The target is a sugar ABC transporter ATPase from Burkholderiaceae.

Target sequence: MKRFLLLLPAALLAACGSAPSSDSAASGSAPMIYVSSARPAHAIANCLDSRLSGTEQSQHNGVTDITVGSRSYFVTLTPSGGGSVVKVVRGTGSEPAEEAMRFAIARCVI

Starting binder sequence: DVARRIIKKAEEIISGGKSPEEFEKLEKEIKETKAISESKKQLVLAVLQQFKKSESSDKKSDLLKIFYALLNQ

This is the structural model for those sequences.
Amino acid sequence: MKRFLLLLPAALLAACGSAPSSDSAASGSAPMIYVSSARPAHAIANCLDSRLSGTEQSQHNGVTDITVGSRSYFVTLTPSGGGSVVKVVRGTGSEPAEEAMRFAIARCVI
Amino acid sequence: DVARRIIKKAEEIISGGKSPEEFEKLEKEIKETKAISESKKQLVLAVLQQFKKSESSDKKSDLLKIFYALLNQ
Repeated sequence: MKRFLLLLPAALLAACGSAPSSDSAASGSAPMIYVSSARPAHAIANCLDSRLSGTEQSQHNGVTDITVGSRSYFVTLTPSGGGSVVKVVRGTGSEPAEEAMRFAIARCVI
Repeated sequence: DVARRIIKKAEEIISGGKSPEEFEKLEKEIKETKAISESKKQLVLAVLQQFKKSESSDKKSDLLKIFYALLNQ
């Protein structure tokens, strides 16, 4: 139990996706938010658009991408089992503050 | 278990209008638990911070619903 901690992180890095690299590290930084939601991607996207300023949305291969502000946050909504996996990567912008962004996500993924 | 205990404490503090000390104890407990993923902790803490800023009873009720939904998923 105690000595398997090193092995468990490596096993998680071998999870699905593209290369066996860490999902959180594959894009250059760990995701700010990584959670599952029972809501479909379109419902989450509409909720975020109504609550956040400066959102732009696009869809590619069933995945919804949302840019918040100019380059403040990058949201990816991936359909999974009737719901969505929500991933947020922090960009270079300063607004909205991380707390406000987390609250907006919290409201929209329930 | 731990998640349900945190929910119960949060409900008591939020509904009872308890002291800032009780808020800080709850925040520390949420930060230190290993029963909740780090991403979920950060969402829960953001909701709790909004509650500390809110003076409206309607907003407090909405915040409590969000808090409950996050911890029961």

All structures and outcomes here are computed predictions, and none has been confirmed by experiment.

Does the change S57Q help or hurt the starting binder? Neither, the prediction says. Position 57, in the binder's fourth helix, makes no lasting contact with the target as either serine or glutamine. The starting design remains the template, the best design so far, on which each variant is built.

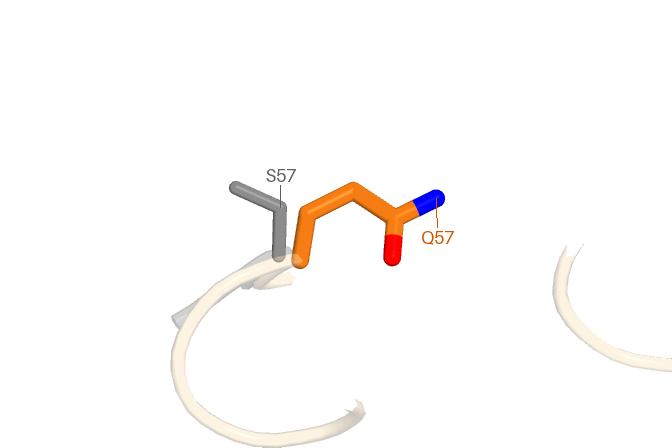
S57Q is shown with the old side chain in gray and the new one in orange; target residues, blue in close-ups, are too distant to appear here. Only one of the repeated predictions is pictured each time, with dashes for its possible hydrogen bonds; only those that persist from model to model count as bonds in the text.

Does I66Y strengthen binding to the target? No, predicted binding gets weaker. Ile66, in the binder's fourth helix, rests against the target's Phe103, Ala106, Arg107 and Ile110. Tyrosine adds a hydrogen bond to Arg107 but loses Ala106, which suggests that a compact, branched side chain fits this surface better than a long aromatic one. The template keeps Ile66.

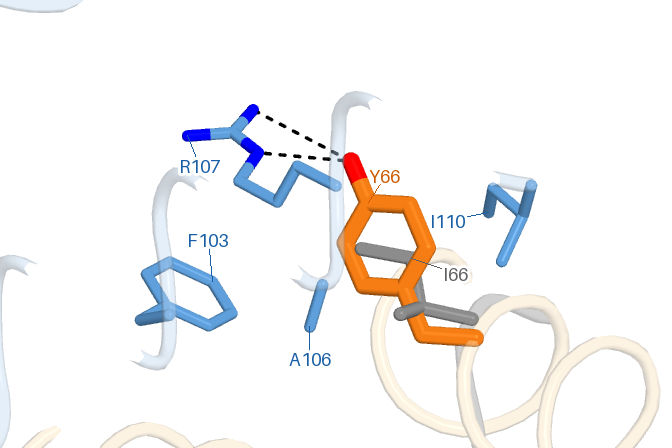
I66Y is shown with the target's Phe103, Ala106, Arg107 and Ile110.

Would the binder bind better or worse after Q73L? Neither, binding is expected to be similar. Gln73, at the binder's tail, only grazes the target's Ser36, Val109 and Ile110, and leucine grazes just the first two. A hydrophobic side chain probably buries too little here to matter, and the change is dropped.

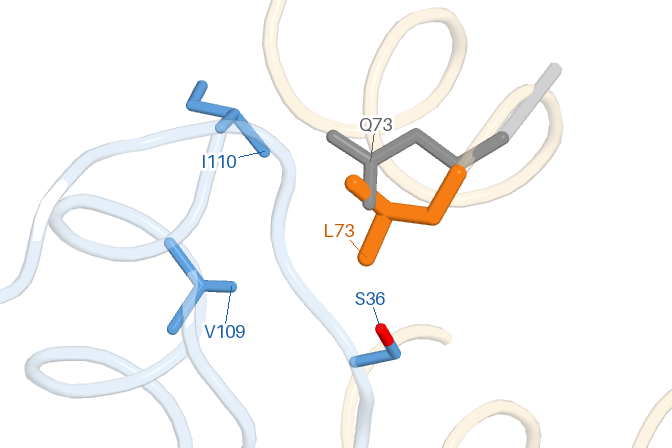
Q73L appears beside the target's Ser36, Val109 and Ile110.

Do A46M and L63E together help or hurt? They hurt predicted binding badly. In the template, Ala46 of the third helix lies against the target's Arg102, and Leu63 of the fourth meets the target's Phe103. The variant cannot be placed reliably on the target. Methionine may crowd a tight spot, or glutamate may put a charge where an aromatic ring prefers a nonpolar neighbour. Neither change is kept.

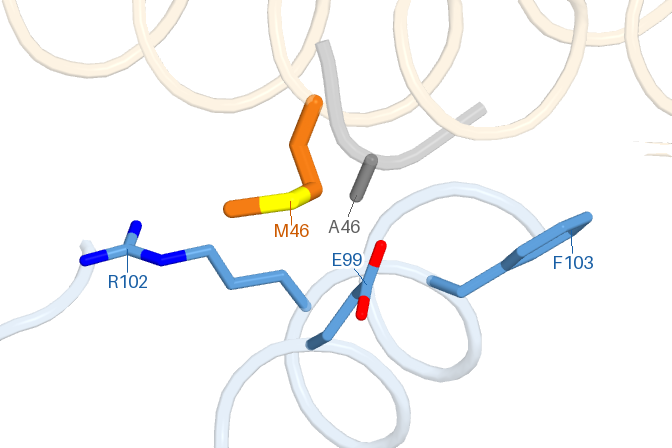
A46M is shown with the target's Glu99, Arg102 and Phe103.

Do L43V and A46Q strengthen binding? No, modelled binding gets far weaker. The binder's Leu43 reaches from the third helix to Ile33 and Val35 on a target strand and to Arg102, Ile105 and Ala106 on a target helix. Valine may be too short to span them, and glutamine may need more room than the binder's Ala46. With no dependable arrangement of the complex, the two effects cannot be separated, and the template stands.

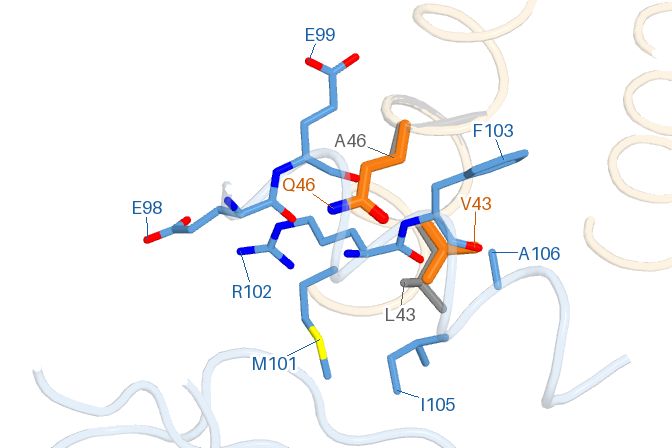
L43V and A46Q are laid onto the template's pose, near target residues including Glu99, Arg102, Phe103, Ile105 and Ala106.

Would the binder bind better or worse after A46H and A69Q? Much worse, according to the prediction. The binder's Ala46 and Ala69 sit against the target's Arg102 and Ile110 respectively, and enlarging both leaves no convincing complex. Small side chains let helices approach closely, so crowding is plausible at either position. The template keeps both alanines.

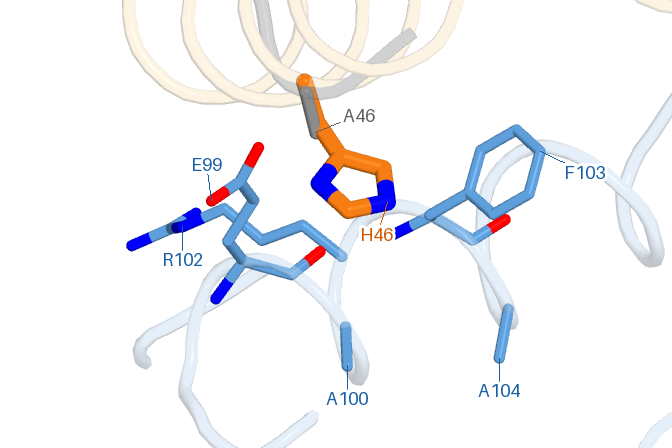
A46H is laid onto the template's pose, with target residues including Glu99, Arg102 and Phe103.

Do S37N and K53R help or hurt? Neither, in the computed comparison. Binder position 37 lies in a loop and has no regular target partner before or after. Lys53, in the binder's third helix, forms a salt bridge with the target's Glu99, and arginine preserves both the charge and the bridge. The template stays as it is.

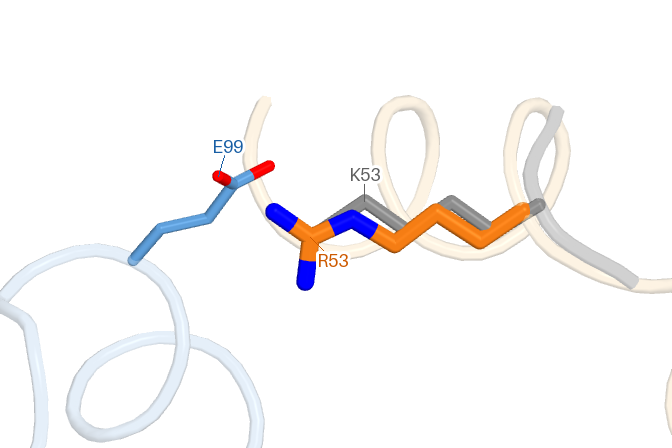
K53R is shown with the target's Glu99.

Does F51L strengthen binding? Yes, it is predicted to. Neither phenylalanine nor leucine at this position in the binder's third helix keeps in touch with the target. Elsewhere, the binder's Lys53 loses its bridge to the target's Glu99, and its Ile66 loses contact with the target's Phe103. The contacts do not explain the gain, though the binder's own helices may settle differently. This variant becomes the template.

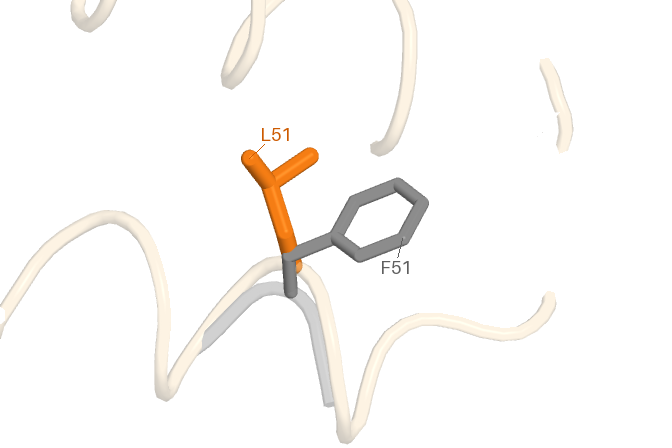
F51L is shown with no target residue near enough to be drawn.

Would the binder bind better or worse after L43Y? Far worse, as modelled. The binder's Leu43 nestles among the target's Ile33, Val35, Arg102, Ile105 and Ala106, while the tyrosine variant finds no reliable fit. Its rigid ring and polar hydroxyl probably do not suit this mostly hydrophobic hollow. Leu43 stays.

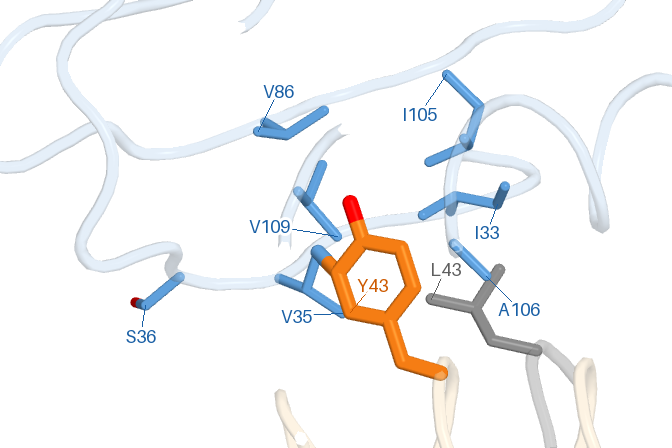
L43Y appears among target residues including Ile33, Val35, Ile105, Ala106 and Val109.

Do A46L and Q50E help or hurt? They hurt, and the predicted loss is large. The template's Ala46 now touches the target's Arg102 and Phe103, and its Gln50 also lies on Phe103. The variant's position on the target is uncertain. Leucine may be too bulky, and the new glutamate may be unwelcome beside that ring and the target's acidic Glu99. Both changes are set aside.

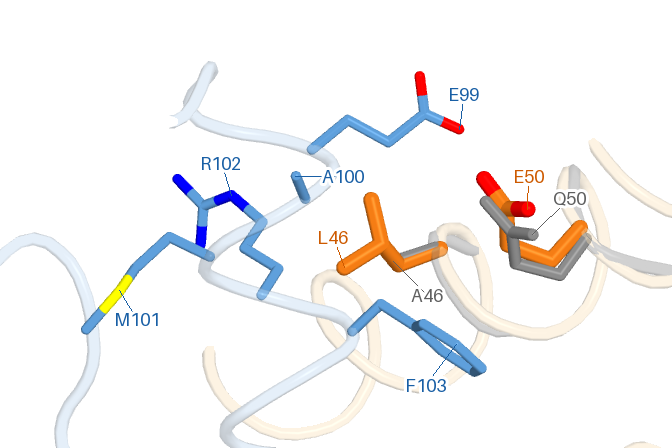
A46L and Q50E are laid onto the template's pose, near target residues including Glu99, Arg102 and Phe103.

Do Q49R and A69G strengthen binding? Yes, computed binding is stronger. Gln49, in the binder's third helix, simply leans on the target's Glu99, whereas arginine forms a salt bridge with it. The binder's Gly69 only brushes the target's Ile110, against which alanine rests. The binder's Ala46 and Ile66 also gain contacts with the target's Glu99 and Arg107 respectively. The charge pairing is a plausible contributor, but neither change is tested alone. Both enter the template.

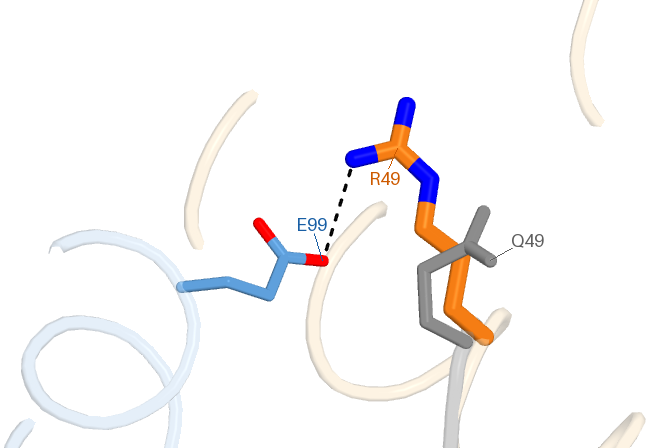
Q49R is shown with the target's Glu99.

Would the binder bind better or worse after S39I and L70H? It is expected to bind much worse. The binder's Ser39 makes a hydrogen bond to the backbone of the target's Tyr34, and its Leu70 covers the target's Ala106 and Ile110. Isoleucine has no hydroxyl for that bond, and histidine is more polar than leucine. Either could explain why no trustworthy complex emerges, and the template is unchanged.

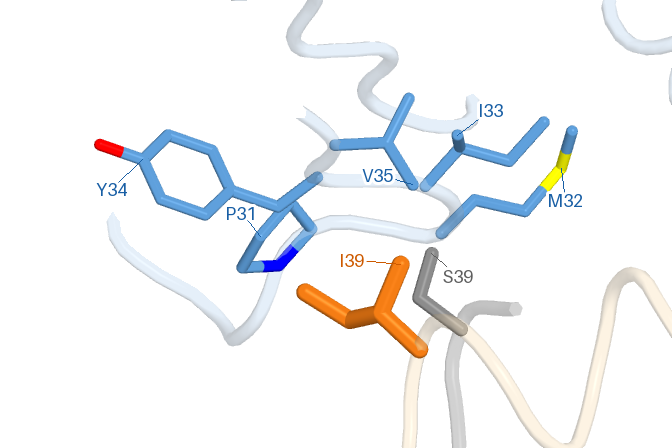
S39I appears beside the target's stretch from Pro31 to Val35.

Does L43E help or hurt? It hurts predicted binding severely. The binder's Leu43 has largely nonpolar surroundings, including the target's Ile33, Val35 and Ile105, and with glutamate the binder has no clear place on the target. Burying a charge probably costs more than the target's nearby Arg102 could repay. The template retains leucine.

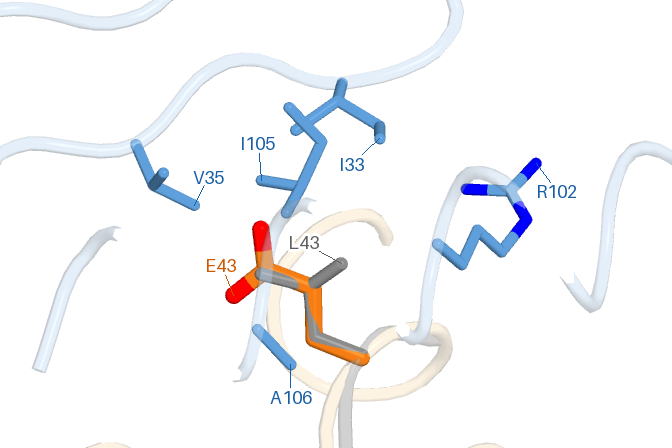
L43E is laid onto the template's pose, with the target's Ile33, Val35, Arg102, Ile105 and Ala106.

Does E12A strengthen binding? No, modelled binding stays about the same. Position 12, in the binder's first helix, has no consistent target contact with either side chain. The binder's Ile66 regains contact with the target's Phe103, without evident benefit. The change is not carried forward.

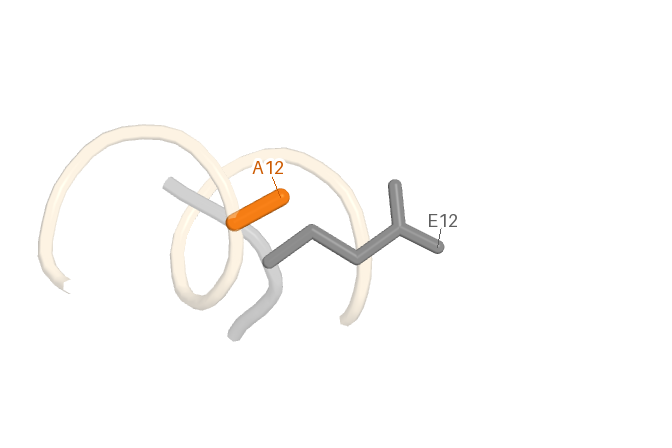
E12A is shown with no target residue close enough to appear.

Would the binder bind better or worse after S39I and R49S? Far worse, by prediction. The binder's Ile39 only skims the target's Tyr34 and Val35, giving up serine's hydrogen bond to the Tyr34 backbone. Its Ser49 makes a hydrogen bond to the target's Glu99 in place of the salt bridge, and its Ala46 loses touch with Glu99. Both polar links probably matter, though their shares are unknown. The template keeps Ser39 and Arg49.

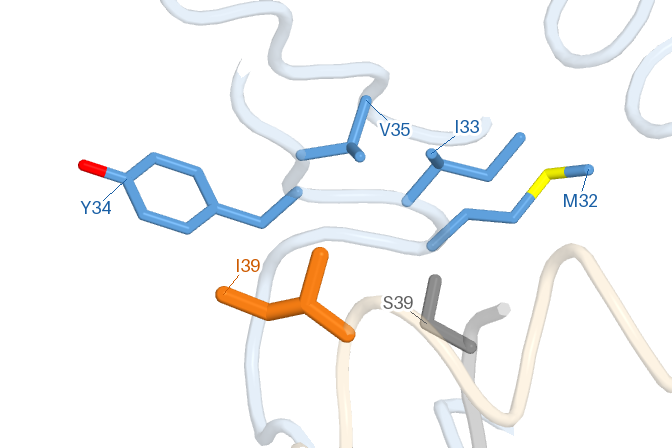
S39I is shown with the target's Met32, Ile33, Tyr34 and Val35.

Do K40M and Q42G help or hurt? They help, the prediction says. Both lie in the binder's third helix. Position 40 hardly reaches the target's Val35 as either lysine or methionine, and Gly42 keeps only a trace of glutamine's contact with the target's Arg102. These contacts do not account for the gain or show which change is responsible. Both join the template.

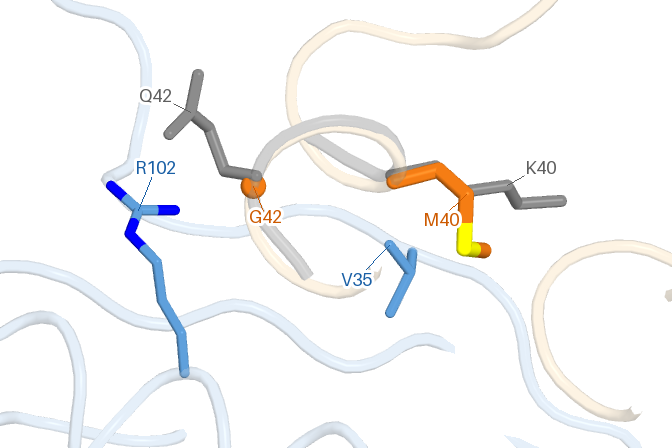
Q42G and K40M are shown with the target's Val35 and Arg102.

The best design overall carries K40M, Q42G, Q49R, F51L and A69G. It is predicted to bind far better than the starting binder, and its interface is modelled with confidence.

Final binder sequence: DVARRIIKKAEEIISGGKSPEEFEKLEKEIKETKAISESMKGLVLAVLRQLKKSESSDKKSDLLKIFYGLLNQ

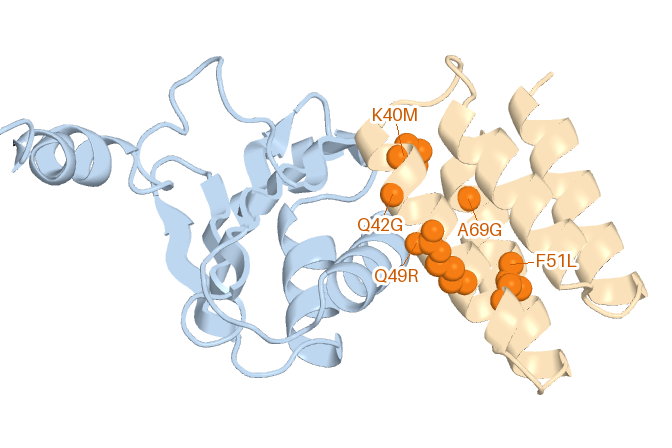
The whole final complex is shown with the target in pale blue, the binder in pale orange and the side chains that differ from the start as orange spheres.

Against this target, the predictions favor a binder that lays two helices over the target's surface from Glu99 to Ile110 and reaches the neighbouring strand from Ile33 to Val35. The clearest preference is for leucine at binder position 43, where it spans strand and helix. Tyrosine and glutamate are each very costly there on their own, as is valine paired with A46Q. The binder's Val47, Gln50 and Leu63 surround the target's Phe103, while its Ile66 and Leu70 cover the target's Ala106 and Ile110. This face appears to suit uncharged, mostly aliphatic side chains, and tyrosine at binder position 66 fares worse despite an added hydrogen bond.

Around that core, the favored binder has a small alanine at position 46, a serine at 39 bonding to the backbone of the target's Tyr34, and a positively charged arginine at 49 pairing with the target's Glu99. These preferences are less certain because they come from paired changes. The predictions argue against adding bulk at position 46, putting charged or more polar groups in place of the interface leucines, and giving up both polar links. They also reward F51L, so positions with no direct hold on the target are worth exploring once the core is in place.